The surface this antibody Fv covers on MurR, an HTH-type transcriptional regulator from Lysinibacillus, is mostly helical and joins the start of the target sequence with a stretch near its end. Every structure and binding effect described here comes from computation, not measurement.

Target sequence: MNLLDRMRDQFHSFTEKEQVIASYIIQRTSIQNENITVLAKELNTSPATITRFCKKVGCKSFIEMKMELERGAAIHKSLNNQRT

Starting heavy and light chains: VH: EVQLQQSGPELVQPGASVKISCKTSGYDFTRLTIHWVKQSHGKSLEWIGGIDAGSGKASYKQSFKDKATLTVDKSSSTAYMELNSLTSEDSAVYYCATSSHGYWGQGTLVTVSA VL: DILLTQSPAILSVSPGERVSFSCRASQSVKLFLHWFQQRINGSPRLLIEYATRSASGIPSRFSGSGSGTDFTLTINSVESEDIADYYCQQLLNKPYTFGSGTKLEIK

Predicted complex (target, then binder):
Amino acid sequence: MNLLDRMRDQFHSFTEKEQVIASYIIQRTSIQNENITVLAKELNTSPATITRFCKKVGCKSFIEMKMELERGAAIHKSLNNQRT
Amino acid sequence: EVQLQQSGPELVQPGASVKISCKTSGYDFTRLTIHWVKQSHGKSLEWIGGIDAGSGKASYKQSFKDKATLTVDKSSSTAYMELNSLTSEDSAVYYCATSSHGYWGQGTLVTVSA
Amino acid sequence: DILLTQSPAILSVSPGERVSFSCRASQSVKLFLHWFQQRINGSPRLLIEYATRSASGIPSRFSGSGSGTDFTLTINSVESEDIADYYCQQLLNKPYTFGSGTKLEIK
Repeated sequence: MNLLDRMRDQFHSFTEKEQVIASYIIQRTSIQNENITVLAKELNTSPATITRFCKKVGCKSFIEMKMELERGAAIHKSLNNQRT
Repeated sequence: EVQLQQSGPELVQPGASVKISCKTSGYDFTRLTIHWVKQSHGKSLEWIGGIDAGSGKASYKQSFKDKATLTVDKSSSTAYMELNSLTSEDSAVYYCATSSHGYWGQGTLVTVSA
Repeated sequence: DILLTQSPAILSVSPGERVSFSCRASQSVKLFLHWFQQRINGSPRLLIEYATRSASGIPSRFSGSGSGTDFTLTINSVESEDIADYYCQQLLNKPYTFGSGTKLEIK
């Protein structure tokens, strides 16, 4: 089960703040360039709150959460990606 | 991108069982959830259930719990739906799909005849 | 079960016209509403995910809006290839229900 599916399955159990964080992530195509401090400011919360959310959805850290979102997005990529 | 290839049409007698396959390619199968959807002739779509291809854990719409069994074979990247005790009400096109990314198989027509 | 009501049942428009499809949920589905196109004899095709996000490879003339209980799919300028049935689906609460669909016809 990928990360977006896990967020959807857990959405009812999230607090209002956690639902704001989840909704923001779900509606964006990528958060790869986002800093946890900038994201916390944007969502009117703290980096600690975002870290707890990451762990709640099964990621060890914000960096791991970004990696899991990238893996989910790869479903649209070509089967063969060769480089010389 | 992911592709889903379903098994061919089935013509079966009432009371029989059918097992529909959904072979995936183009993505890590164990990261997928595979959903199954029924479409009766000229009608809307009805969600049957879904299965996490990584864990093998399935969930079902209540009305299908005694009708459908969802399984996966990780080694072949294939999801299965078995429909038991078929009646004419089970005649439909059945789809497999990934809901997270919206890829669908081509559909499998099941016709139950007396 | 969450009921999705699509209206109207049939839309008949001329090529190049703007058209909007309505989907109303019996309770809030938040942002967890997807739109699908199904051409005759075809499989459903994802157009819009999470109310507003275009699926991969979807023409820019398709857009989605709304949240909660009221959702809209819009085609800015209808083309003949857009002749199809259109469905909404909610993915917040199991069972993941679909709307009854809206048929798009070209005059």

Numbering runs sequentially along each chain, and binder residues are always marked heavy or light. Initially, the heavy chain meets target M1, N2, D5 and the helix from E68 to K77, while the light chain mainly covers target R8, F11, H12, S23 and I26. The baseline is the best design so far.

## Trial 1

What does heavy Y103L + light L31S do?

Prediction: The pair is predicted to weaken binding greatly, and no reliable pose emerges. In the baseline, heavy Y103 lies against target I75 and H76 and hydrogen-bonds to the latter, which leucine's side chain cannot do. Light L31 covers target S23 and I26, where serine offers less nonpolar surface. Either loss could matter.

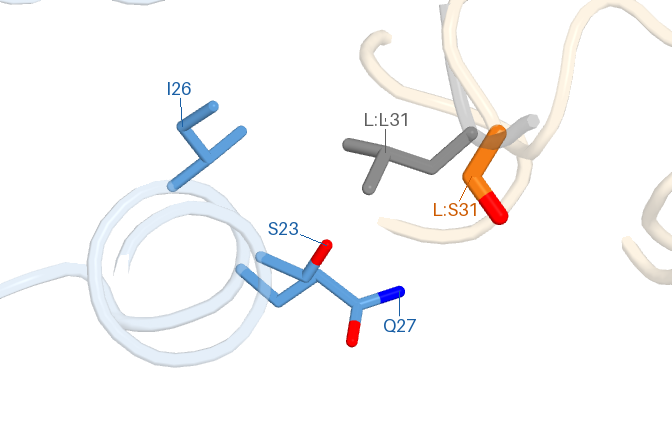
Light L31S is overlaid on the earlier pose near target S23, I26 and Q27, with the old side chain gray, the new one orange and target residues blue. Only one of the repeated predictions is pictured each time, with dashes for its possible hydrogen bonds; the text goes by what most predictions agree on, which may be fewer bonds.

## Trial 2

How does heavy R31K + light F32L + light L91G + light N93S fare?

Prediction: It is computed to be strongly unfavorable, with no dependable placement. Heavy R31 has a salt bridge to target E68, light F32 spans target R8, F11 and I26, light L91 meets R8, and light N93 hydrogen-bonds to target H12. Every replacement is smaller, so the interface may be left underfilled.

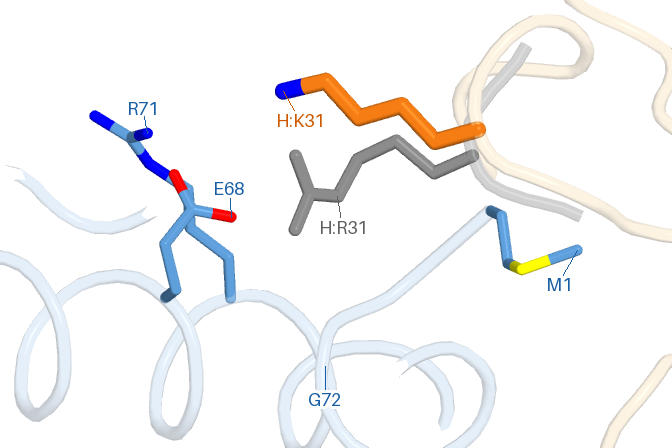
Heavy R31K is overlaid on the earlier pose beside target E68 and R71.

## Trial 3

What follows from heavy R31Y + light S56P?

Prediction: This design is predicted to bind more tightly and becomes the baseline. Heavy Y31 gives up the salt bridge to target E68 but still rests against target R71, now without a like charge, which plausibly helps. Light P56 keeps the contact with target H76 and may stiffen its loop. Elsewhere, heavy T98 reaches target I75, and light T52 and the light Y50 backbone hydrogen-bond to target Q27.

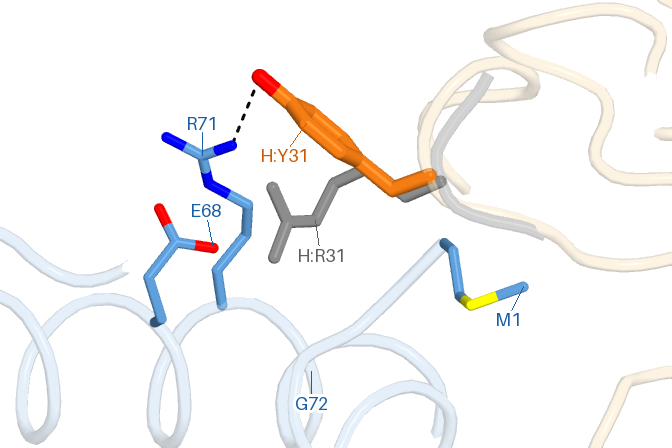
Heavy R31Y is shown with target E68, R71 and G72.

## Trial 4

What happens with heavy T33I + light R53L?

Prediction: Much weaker binding is predicted, and the pose is uncertain. Heavy T33 only grazes target M1 and D5, while light R53 hydrogen-bonds to the backbone of target I26 and R28. Leucine cannot make those bonds, but without a trustworthy structure the cause stays open.

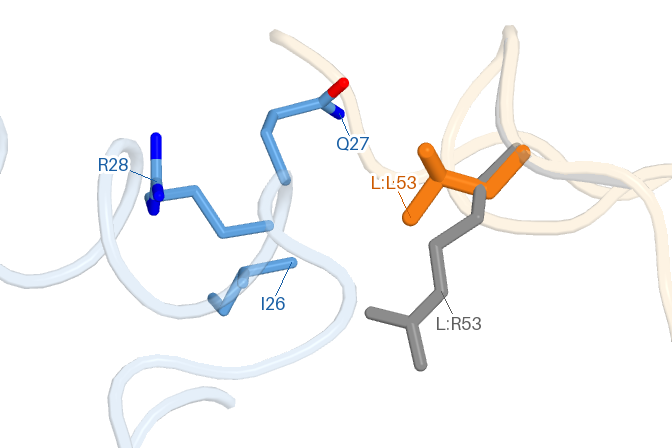
Light R53L is overlaid on the earlier pose near target I26, Q27 and R28.

## Trial 5

What is the effect of light L31F + light P56R?

Prediction: Binding is predicted to stay about the same, so the baseline stands. Light F31 covers target S23, I26 and Q27 as leucine does. Light R56 stays against target H76 and adds a hydrogen bond to its backbone. Heavy T30 gains a backbone bond to target M1, but light-chain bonds to target Q27 and R8 disappear, so the changes may cancel.

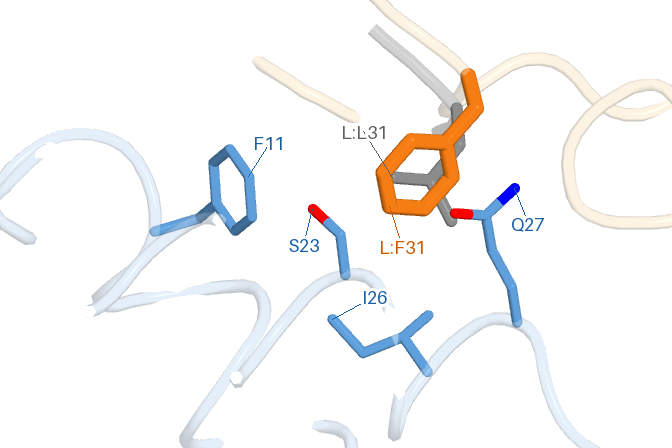
Light L31F is shown with target S23, I26 and Q27.

## Trial 6

Where does heavy S99V + light R53Y lead?

Prediction: These edits are computed to be very unfavorable, leaving no credible pose. Heavy S99, in CDR-H3, hydrogen-bonds to target D5, and valine has no hydroxyl to offer that carboxylate. Tyrosine at light 53 replaces the flexible arginine that reaches the backbone of target I26 and R28. Their effects cannot be separated.

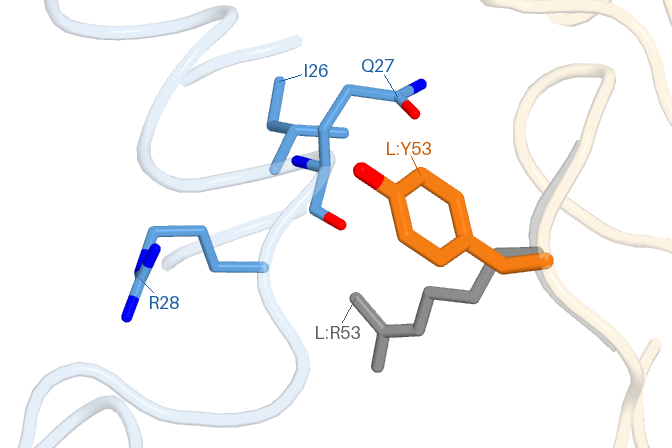
Light R53Y is overlaid on the earlier pose beside target I26, Q27 and R28.

## Trial 7

What about heavy S99Y + heavy Y103H + light L92Q + light Y96F?

Prediction: The variant is predicted to bind far more weakly and cannot be placed reliably. A bulky ring replaces the serine bonded to target D5, and a smaller ring replaces the tyrosine on target I75 and H76. Light 92 turns polar beside target F11 and H12, and light 96 loses its hydroxyl near target R8 and D9. Any of these could contribute.

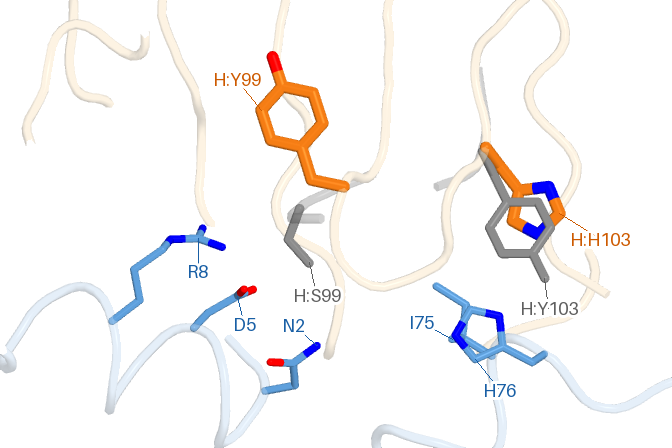
Heavy S99Y and heavy Y103H are overlaid on the earlier pose near target D5, I75 and H76.

## Trial 8

What comes of heavy Y31F + heavy T33I + heavy D52N + heavy T98F?

Prediction: A large weakening of binding is predicted. Heavy F31 stays on target R71 and heavy I33 sits closer against target M1 and D5, but heavy N52 loses aspartate's hydrogen bond to the M1 backbone. Heavy F98 loses touch with target I75, and heavy E1 and V2 release target K77 and I75. Perhaps the large ring at heavy 98 displaces this edge.

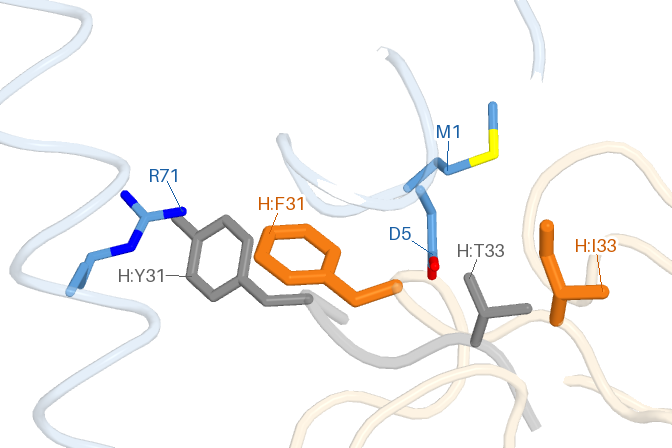
Heavy Y31F and heavy T33I are shown with target M1, D5 and R71.

## Trial 9

How does heavy Y31F + light L31Y + light L92R + light Y96H compare?

Prediction: It is computed to be highly unfavorable, and its placement is unresolved. Heavy 31 loses its hydroxyl near target R71, and light 31 gains a hydroxyl-bearing ring by target I26. Light R92 brings charge to the contact with target F11 and H12, and light H96 shortens a side chain near target R8. Burying that charge may be costly, though this is not isolated.

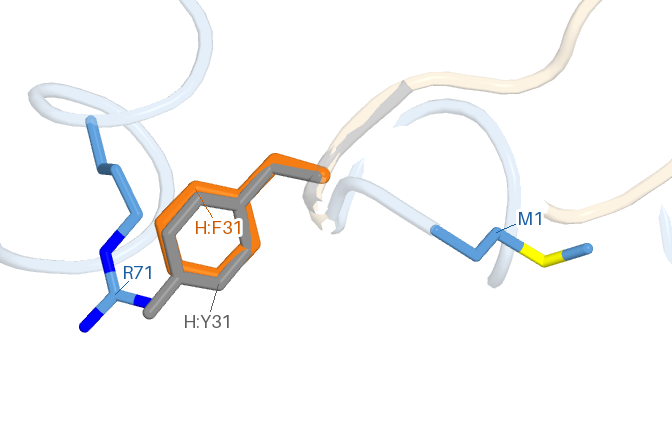
Heavy Y31F is overlaid on the earlier pose with target M1 and R71.

## Trial 10

What does heavy S100N + heavy G102A + light K30Y + light R53L do?

Prediction: The set is predicted to strengthen binding, and all four edits enter the baseline. Light Y30 replaces lysine against target F11, plausibly a better match of ring to ring. Heavy N100 now brushes target D5 and R8, and heavy A102 brushes target H76. Light L53 trades arginine's backbone bonds for contact with target Q27. Since trial 4 also carries light R53L, its effect seems to depend on the accompanying edits.

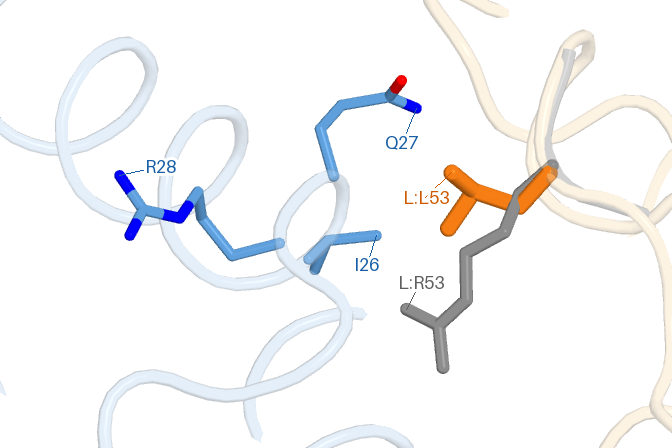
Light R53L is shown with target I26, Q27 and R28.

## Trial 11

What results from heavy D52S + light Y30F + light Y50H + light L53R?

Prediction: This variant is predicted to bind more weakly. Light F30 keeps target F11 and adds Q19, light H50 retains target I26 and Q27, and the restored light R53 hydrogen-bonds to target T29. Heavy S52, however, loses the bond to the target M1 backbone and most of that contact, a possible cause.

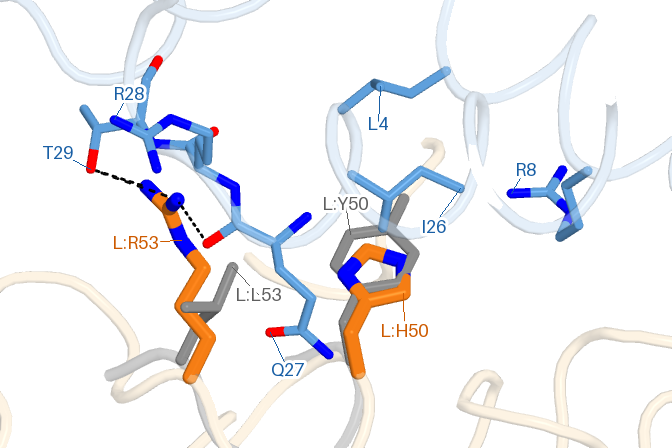
Light Y50H and light L53R are shown with target I26, Q27 and T29.

## Trial 12

How does heavy T33Y + heavy A102L + light L92Y + light K94S turn out?

Prediction: Binding is predicted to weaken sharply. Heavy Y33 meets target M1, heavy L102 meets target H76, and light Y92 stays on target F11 and H12; light 94 has no lasting contact either way. Heavy Y31 gains a backbone bond to target N2 but loses its bond to E68, and heavy Y103 loses its bond to H76. The added bulk may shift these neighbors.

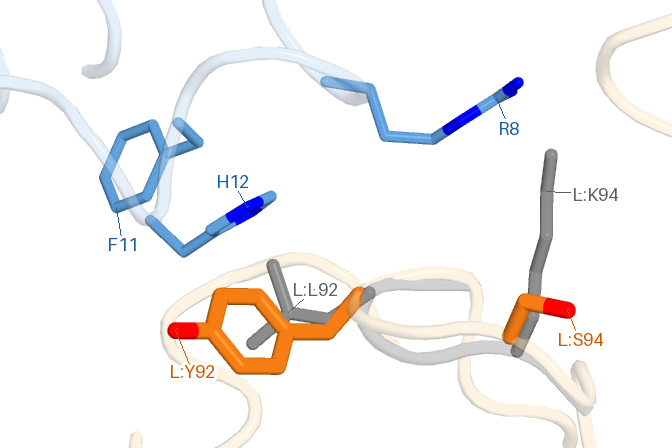
Light L92Y and light K94S are shown with target R8, F11 and H12.

## Trial 13

What is the effect of heavy D52N + light P56S + light L92F + light N93L?

Prediction: The combination is computed to be unfavorable. Light F92 keeps target F11 and H12, but light L93 cannot hydrogen-bond to H12. Heavy N52 loses the bond to target M1, and light S56 only skims target H76. Contacts of heavy T98 with target I75 and light L31 with target S23 also vanish, suggesting that several losses add up.

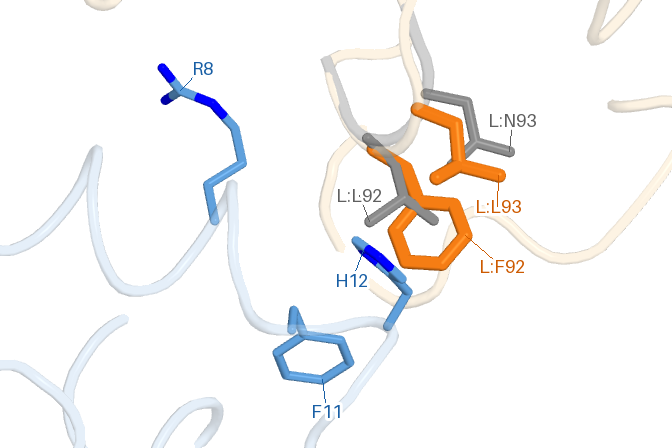
Light L92F and light N93L are shown with target R8, F11 and H12.

## Trial 14

What happens with heavy T33I + heavy A53P + heavy A102E + light L91F?

Prediction: Tighter binding is predicted, and this becomes the baseline. Heavy I33 fills in against target M1 and D5, and heavy E102 reaches target H76 and L79. Light F91 swaps a backbone bond to target R8 for close contact, possibly a cation–π interaction. Heavy P53 makes no steady contact. Heavy Y31 gains hydrogen bonds to target N2 and G72, while heavy V2 and Y27 lose contacts along the late helix. Heavy T33I also appears in trials 4 and 8, so it does not ensure a gain.

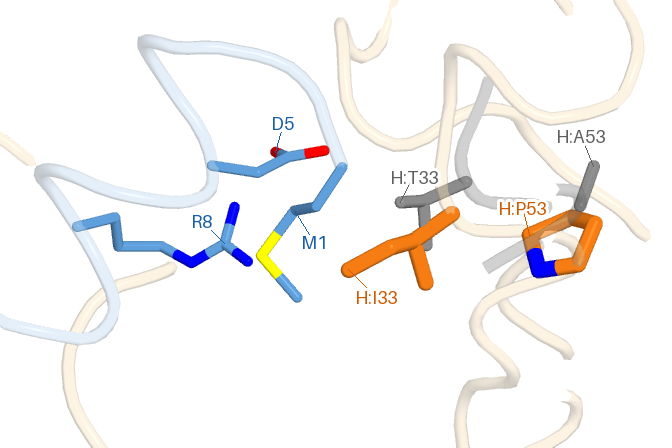
Heavy T33I and heavy A53P are shown with target M1, D5 and R8.

## Trial 15

What follows from heavy L32P + heavy D52K + heavy Y103N + light Y96E?

Prediction: The design is predicted to bind much more weakly. Heavy N103 loses tyrosine's bond to the target I75 backbone and its contact with L79, and light E96 loses the bond to target R8. Heavy K52, like the aspartate in this baseline, hardly touches target M1. Heavy P32 drifts from target N2 and D5 and may distort CDR-H1, since heavy Y31 loses its bonds to N2 and its contact with R71.

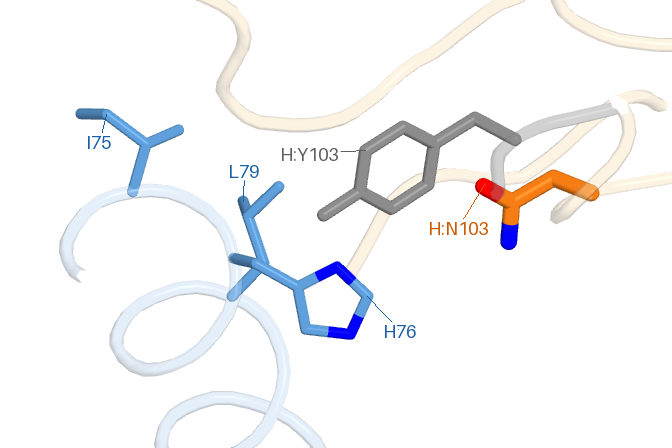
Heavy Y103N is shown with target I75, H76 and L79.

## What the target wants

The best design is that of trial 14, combining the edits of trials 3, 10 and 14. It is predicted to bind far more tightly than the start, with a confidently modelled interface.

Final sequences: VH: EVQLQQSGPELVQPGASVKISCKTSGYDFTYLIIHWVKQSHGKSLEWIGGIDPGSGKASYKQSFKDKATLTVDKSSSTAYMELNSLTSEDSAVYYCATSNHEYWGQGTLVTVSA VL: DILLTQSPAILSVSPGERVSFSCRASQSVYLFLHWFQQRINGSPRLLIEYATLSAPGIPSRFSGSGSGTDFTLTINSVESEDIADYYCQQFLNKPYTFGSGTKLEIK

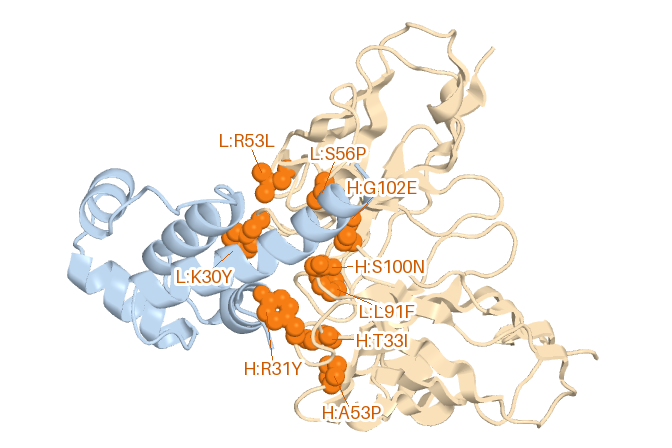
The final complex shows the target in pale blue, the binder in pale orange and side chains changed from the start as orange spheres.

The predictions favor aromatic and nonpolar cover for target R8, F11 and I26, supplied by light Y30, L31, F32, Y50, F91 and L92. On the late helix, they favor an uncharged tyrosine at heavy 31 beside target R71, another at heavy 103 by I75 and L79, and heavy E102 and light P56 against H76. Hydrogen bonds complete the fit: heavy S99 to target D5, and light T52, N93 and Y96 to target Q27, H12 and R8 respectively.

They argue against replacing heavy D52, S99 or Y103, or light L92 or Y96, and against shrinking several contacting side chains at once. Every variant doing so is predicted to bind more weakly, though edits always come in groups, so these preferences remain inferences.